The target is a transposase from Halobacteria, possibly a single domain of it: MAEFDRLSEGIAWIDLSFVERDRTPRWAIEVGIRCHLAGMSLREVSKHLERFGVDRSHVAIHNWVHKADLQPISTVSADQLAVDEKMIRLHGQQFWLYGAVDPYTNEILHVSLYPTTTKQTTRWFLTDLHQRYRLNDVEFLVDDADYLGPVLAEDGYRFRVIRHGNRNAIERVFWEIERRTSSFANSFSNVALETAQNWLEAFAVYHNSRQT

The starting design is a 63-residue minibinder: DILEILISILKESKDNDDDDDFSKKKNKNNILFLMFIVFFYLEDSGDEEEFDEFQKYIFKFIQ

In silico complex, binder last:
């Protein structure tokens, strides 16, 4: 559906099922693909990934780019995902941040900004998440929010309402994002929603790289 | 180290390519994505002078 956040347009959430046996971290594959799409040669990408501790040839990177262009859906192996939304302010304007985090690995699977929060924006977020990952047996962990529980129930997802516990990871992610918005807002006045979304997706990759 | 390499490469990127507007926008978004990654690294490094310099660089690039 989509406003195609197409592979070639700035992908933070490339389906990586084709590389699950590659042992290369997903964040490194995403960085590598982005570098090449930004104009860097495959051999230069290979050299720079080596400095990140990722020893892959330019042929491997070529294959990543080619297979990502074919867009297979990734299967998430996590049993549970924490999902939440929170209002944040950028440039004095309110936006609604949605996030999905694996509570055991602390990895961010998806983040998005919307100008409002409704059942429809909630459904858009969950649809985008499901399009990027196959989530057939995942139990969603949500709080007592107005829209997440009802939309999950209406759309047939497994979920559980939790006030504490396995939601610490997503609360920490939201705190980190919110803390960093002051640096972003002060330096990037009049930033379009597209740029703010790009910033969030880059943060997710950065965050995930630090989770090992 | 790796941040210096990324910054150097991004500063030396091909400017003034005669790509069409659609291809130029795609390339810009991917470059900006990488710049934001460097931005987060510098923000966490504690080197305020380098962070401030890079913020100015990103601001110019967005315009």
């Amino acid at each position: 559906m989509a406003e195609f956040d197409r592979l070639s347009e700035g992908i933070a959430w490339i389906d990586l099922s084709f590389v699950e046996r590659d042992r290369t971290p997903r964040w490194a594959i995403e960085v590598g693909i982005r570098c090449h799409l930004a104009g860097m040669s495959l051999r230069e990408v290979s050299k720079h990934l080596e400095r990140f501790g990722v020893d892959r040839s330019h042929v491997a990177i070529h294959n990543w780019v080619h297979k990502a262009d074919l867009q297979p859906i990734s299967t998430v192996s996590a049993d549970q995902l924490a999902v939440d939304e929170k209002m944040i302010r950028l440039h004095g304007q309110q936006f609604w941040l949605y996030g999905a985090v694996d509570p055991y690995t602390n990895e961010i699977l998806h983040v998005s900004l919307y100008p409002t929060t409704t059942k429809q924006t909630t459904r858009w977020f969950l649809t985008d998440l499901h399009q990027r990952y196959r989530l057939n047996d995942v139990e969603f962990l949500v709080d007592d929010a107005d829209y997440l529980g009802p939309v999950l129930a209406e759309d047939g997802y497994r979920f559980r309402v939790i006030r504490h516990g396995n939601r610490n990871a997503i609360e920490r992610v939201f705190w980190e994002i919110e803390r960093r918005t002051s640096s972003f807002a002060n330096s990037f006045s009049n930033v379009a929603l597209e740029t703010a979304q790009n910033w969030l997706e880059a943060f997710a990759v950065y965050h995930n790289s630090r989770q090992t | 180290d790796i941040l210096e390499i990324l910054i150097s490469i991004l500063k030396e990127s091909k400017d003034n390519d005669d790509d069409d507007d659609f291809s130029k926008k795609k390339n810009k978004n991917n470059i900006l994505f990488l710049m934001f990654i460097v931005f987060f690294y510098l923000e966490d490094s504690g080197d305020e002078e380098e962070f401030d310099e890079f913020q100015k660089y990103i601001f110019k690039f967005i315009q």

The site is mostly helical. The binder's first helix lies against target His48 and Phe52, its second runs past target Arg34, Trp199, Tyr206 and Arg180, and its third meets target Phe188. All structures, and every shift in binding, are computed predictions that no measurement has confirmed.

Q: What does K25Y + N30I + F36M + E43L do to the starting design?

A: By the model, it becomes much less likely to bind. The variant cannot be placed reliably, so only the old contacts offer clues. Binder Asn30 hydrogen-bonds to target Arg34, binder Phe36 nestles among target Phe184, Phe188 and Trp199, and binder Glu43 pairs with target Arg180. Disturbing any of these could be costly.

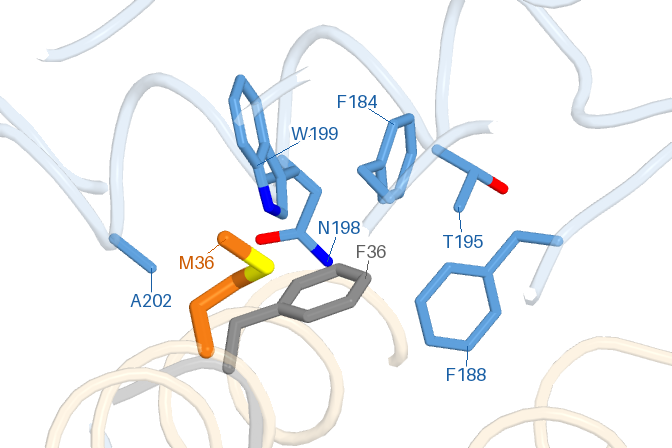
F36M is shown near target Phe184, Phe188 and Trp199, with the old side chain gray, the new one orange and target residues blue. These views use one predicted model apiece and draw its polar contacts as dashes; only those that persist from model to model count as bonds in the text.

Q: How does F36Y + Y41R compare with the start?

A: Predicted binding is far less likely, with no dependable placement. Tyrosine may push a hydroxyl into the aromatic surroundings of binder Phe36, while arginine replaces the binder ring resting on target Tyr206.

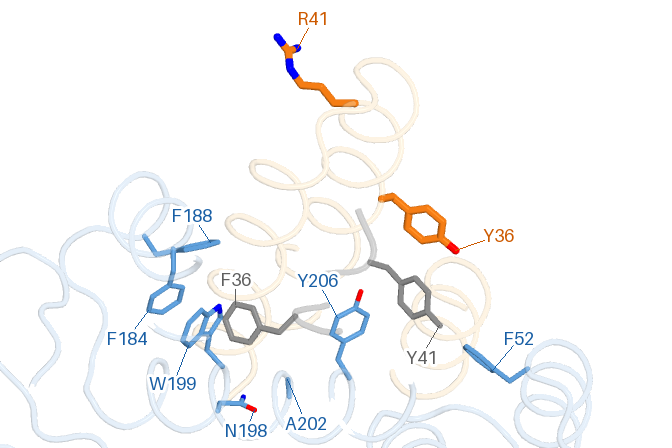
F36Y + Y41R appears with target Phe184, Trp199 and Tyr206.

Q: And I5G + I37L?

A: This variant is more likely to bind, by the model, and becomes the current lead. Binder Leu37 lies against target Val205 and Tyr206, where isoleucine meets target Ala202 and Val205. Binder Gly5 gives up most of the packing on target His48 and Arg51. Leucine's different branching may fit better, though neither substitution is tested alone.

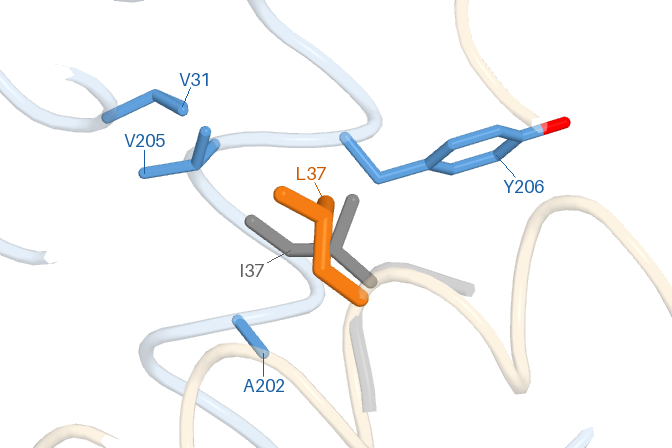
I37L sits beside target Ala202, Val205 and Tyr206.

Q: What follows from adding S13V + N30T?

A: The model finds binding much less likely, and the binder sits differently. Its Thr30 loses asparagine's hydrogen bond to target Arg34, and its Val13 makes no lasting contact. Threonine is polar too, but may lack the reach.

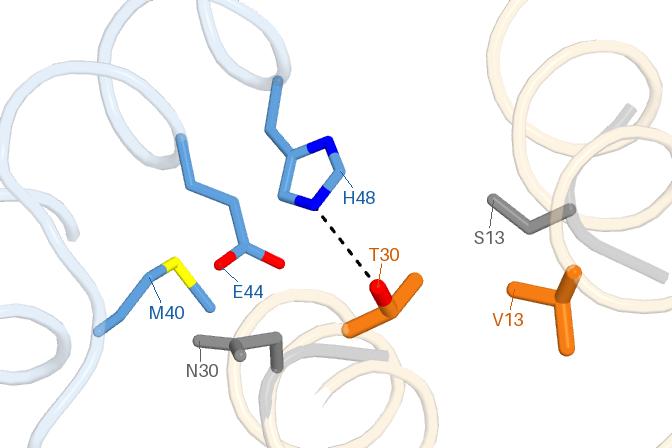
S13V + N30T is drawn with target Met40, Glu44 and His48.

Q: What about G5S + N30W + Y41N + D44K?

A: The variant is far less likely to bind, by the model. In an altered placement, binder Trp30 leans on target Arg34 without the hydrogen bond, and binder Asn41 only grazes target Tyr206. Binder Asp44's salt bridge to target Arg180 vanishes, and lysine's positive charge may be repelled there.

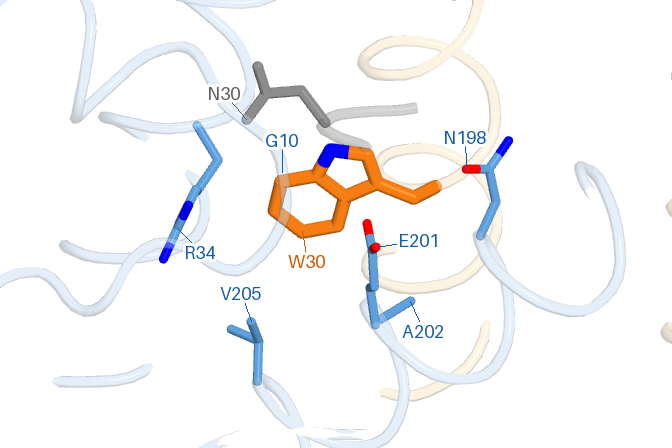
N30W is shown among target Arg34, Asn198 and Ala202.

Q: How does G5D + I9S fare in the first helix?

A: The computed chance of binding falls steeply. Binder Asp5 gains a salt bridge to target Arg51, and binder Ser9 a hydrogen bond to target His48. However, binder Ile9's packing against target Cys35 and Met40 goes, as does binder Asp44's salt bridge. The new polar links apparently cannot repay those losses.

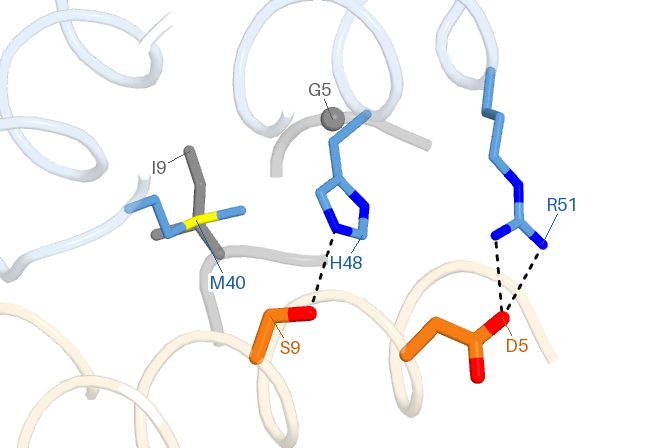
G5D + I9S appears beside target Met40, His48 and Arg51.

Q: What happens with E43M + Q55K?

A: Binding becomes more likely in the model, making this the current lead. Binder Met43 packs against target Arg180 in place of glutamate's salt bridge, while binder Lys55 loses glutamine's hydrogen bond to target Ser187. Elsewhere, binder Asn30 and Ile31 gain packing on target Arg34 and Ala38, respectively. Arginine's long carbon stem may suit methionine, but the credit belongs to the pair.

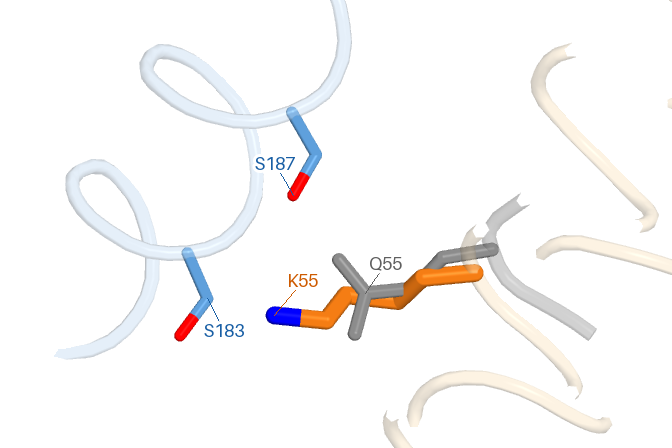
Q55K is drawn near target Ser183 and Ser187.

Q: Where does I7F + E12S take the design?

A: It is much less likely to bind, by the model, and finds no trustworthy position. In the current lead, binder Ile7 makes no regular contact, and binder Glu12 hydrogen-bonds to target His48 despite the like charge of nearby target Glu44. These contacts do not clearly explain so large a drop.

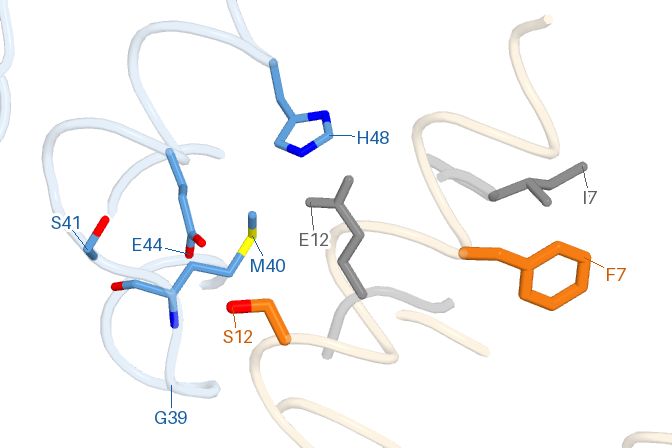
I7F + E12S is shown with target Met40, Glu44 and His48.

Q: What comes of F33Y + I58L?

A: The model rates it far less likely to bind. Binder Tyr33 gains a hydrogen bond to target Glu30 but loses phenylalanine's contact with target Val205, and binder Leu58 no longer holds against target Phe188. Even conservative substitutions may loosen a close fit.

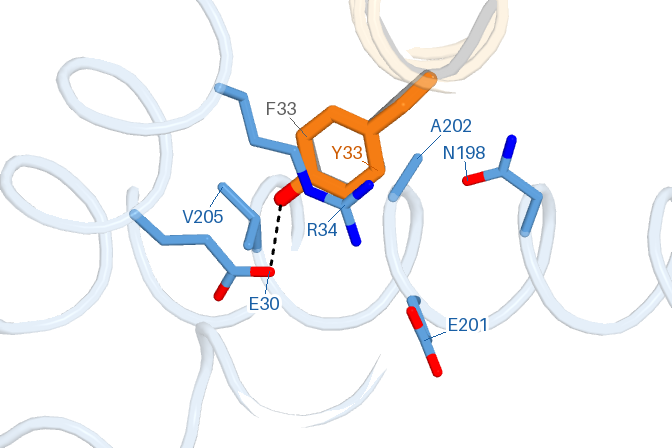
F33Y lies among target Glu30, Arg34 and Val205.

Q: And K11S + N27K + F39Y + I62L?

A: The model makes this one more likely to bind, and it is carried forward as the current lead. Binder Tyr39 keeps its ring on target Trp199, reaches target Phe188, and adds hydrogen bonds to target Ser183 and the Phe184 backbone. Binder Lys27 and Leu62 retain their predecessors' partners, and binder Ser11 stays off the interface. A hydroxyl that finds partners while preserving packing is a plausible cause, though it is not isolated.

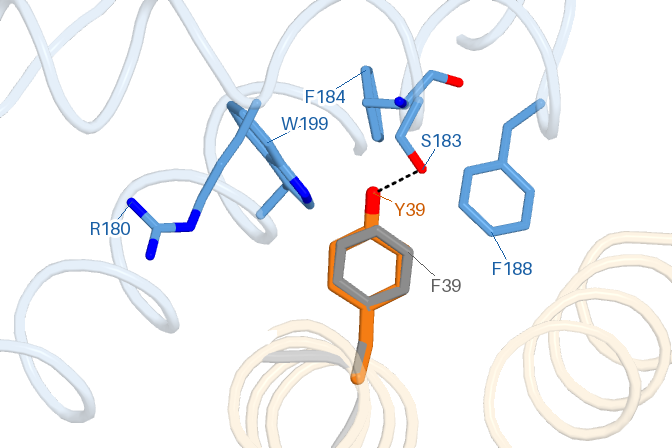
F39Y appears with target Ser183, Phe184 and Trp199.

Q: What is the effect of K27Y + N30Y + L37M + F40Y?

A: Binding is predicted to be much less likely, and no reliable arrangement emerges. Binder Phe40 is enclosed by target Arg180, Trp199, Phe203 and Tyr206, perhaps leaving no room for a hydroxyl. Losing binder Asn30 could matter just as much.

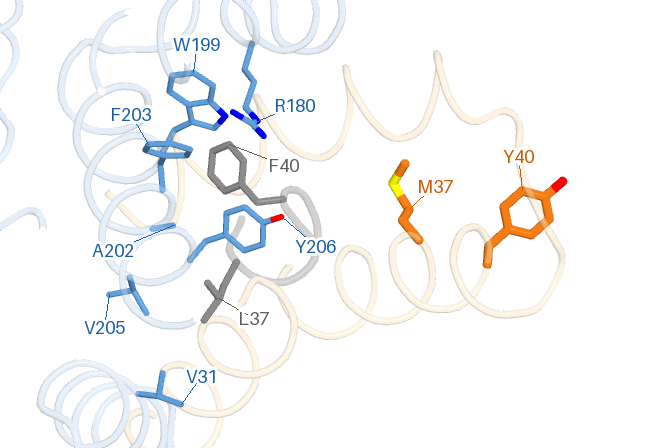
L37M + F40Y is drawn against target Trp199, Phe203 and Tyr206.

Q: What if the combination is E12Q + N30Y?

A: This too is far less likely to bind, by the model, with its position unresolved. Binder Asn30 fits against target Arg34, Leu37 and Ala38. Replacing it with isoleucine, threonine, tryptophan or tyrosine accompanies a large drop, suggesting that both its shape and its amide matter, although other substitutions always come along.

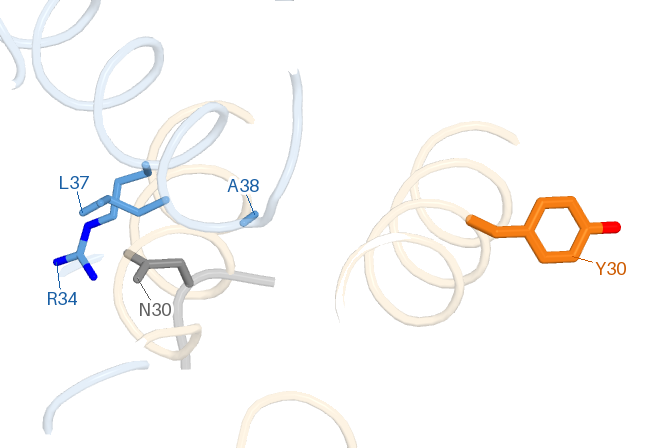
N30Y is shown by target Arg34, Leu37 and Ala38.

Q: How does L37Q + Y41D + I58V + L62F turn out?

A: Its modelled likelihood of binding is much lower. Binder Gln37 hydrogen-bonds to the backbone of target Ala202, and binder Asp41 pairs with target Arg210, but both abandon the packing on target Tyr206. Binder Val58 and Phe62 still meet target Phe188, so lost hydrophobic contact along the second helix seems the likelier cause.

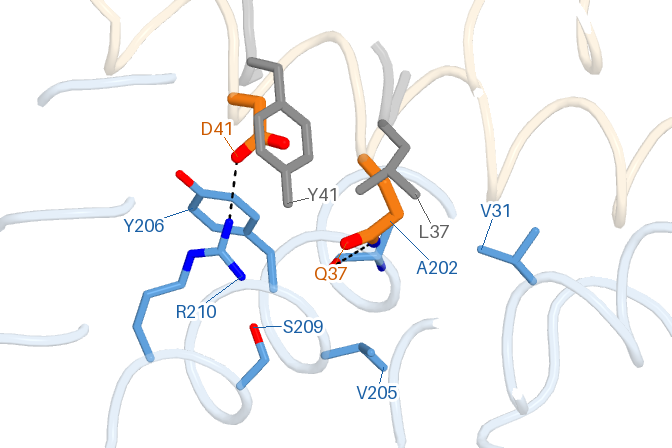
L37Q + Y41D appears near target Ala202, Tyr206 and Arg210.

Q: What about K14M + F36Y + Y39H + M43Q?

A: The variant is much less likely to bind, by the model. The binder relocates, bringing its Tyr36 to target Val31 and Arg34 and its His39 to target Ser8 and Ile11, while its Gln43 loses target Arg180. Both rings leave the aromatic patch around target Trp199, which may suit the earlier pair better.

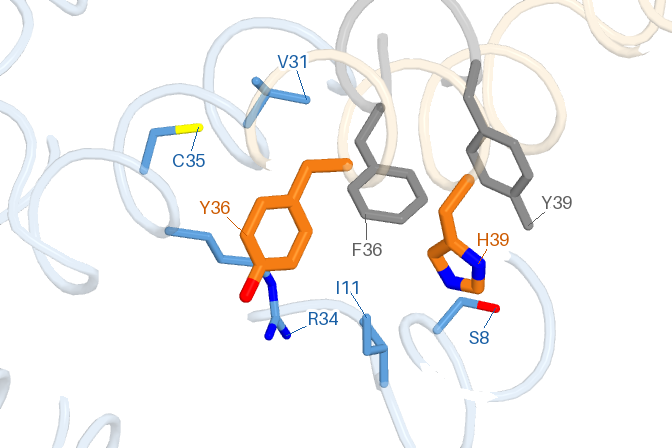
F36Y + Y39H is drawn with target Ser8, Ile11, Val31 and Arg34.

Q: What does S8R + F33R do?

A: It leaves the design less likely to bind in the model. Binder Arg8 loses serine's hydrogen bond to target Arg51, and binder Arg33 trades phenylalanine's seat by target Arg34, Ala202 and Val205 for target Ile11 and Asn198. Each brings positive charge toward a target arginine, which may push it away.

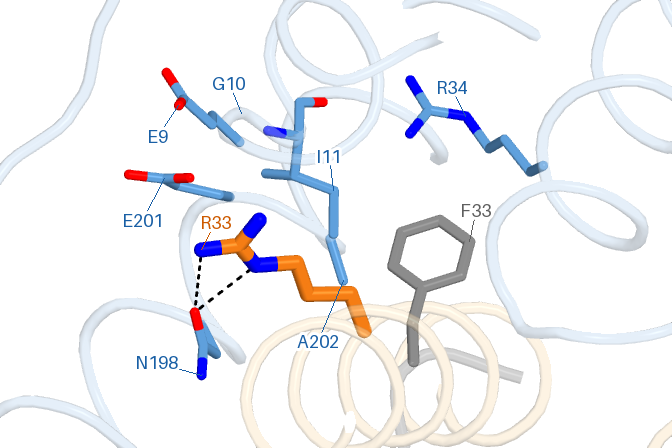
F33R is shown near target Ile11, Arg34 and Asn198.

Q: And I9L + L34N + F36E + F40N?

A: By the model, binding is far less likely, and the binder has no credible placement. Its Leu34, on target Cys35, and its Phe36 and Phe40, both on target Trp199, all turn polar. Burying amides or a charge against such oily surfaces is probably expensive.

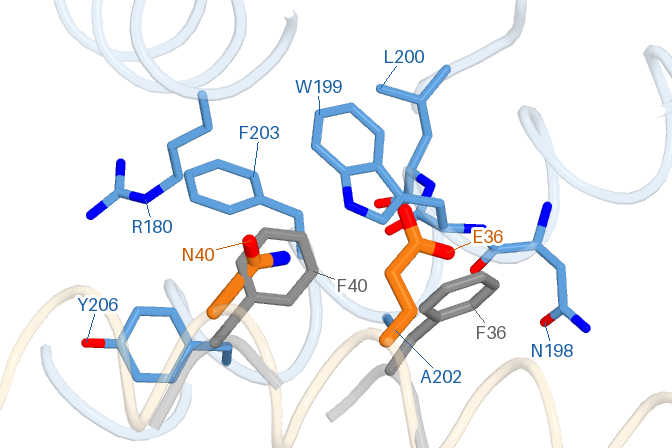
F36E + F40N appears among target Trp199, Phe203 and Tyr206.

The best design combines I5G + I37L, E43M + Q55K and K11S + N27K + F39Y + I62L. Its interface is confidently modelled, and it is predicted to be far more likely to bind than the start.

Its sequence is: DILEGLISILSESKDNDDDDDFSKKKKKNNILFLMFLVYFYLMDSGDEEEFDEFKKYIFKFLQ

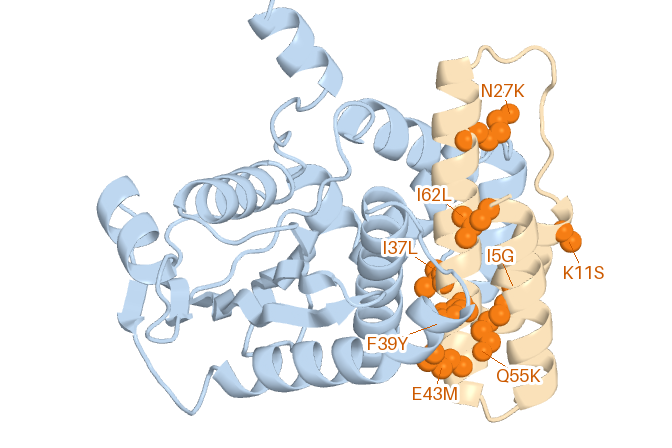
The final complex shows the target in pale blue and the binder in pale orange, with substituted side chains as orange spheres.

What, then, does this target want? The predictions favor a hydrophobic face on the binder's second helix: Phe33, Phe36 and Phe40 as plain aromatic rings, with Leu37 and Tyr41 covering target Tyr206. On the flanks, they favor aliphatic binder residues, with Ile9 against target Met40, and Ile58 and Leu62 against target Phe188. Polar groups suit particular spots: binder Asn30 at target Arg34, binder Tyr39 at target Ser183, and binder Asp44 at target Arg180, where binder Met43 also packs.

Because substitutions always come in groups, these preferences are inferences. The predictions argue against replacing binder Asn30, reversing binder Asp44's charge, adding hydroxyls or charges to the core phenylalanines, and trading core hydrophobic packing for a new hydrogen bond or salt bridge.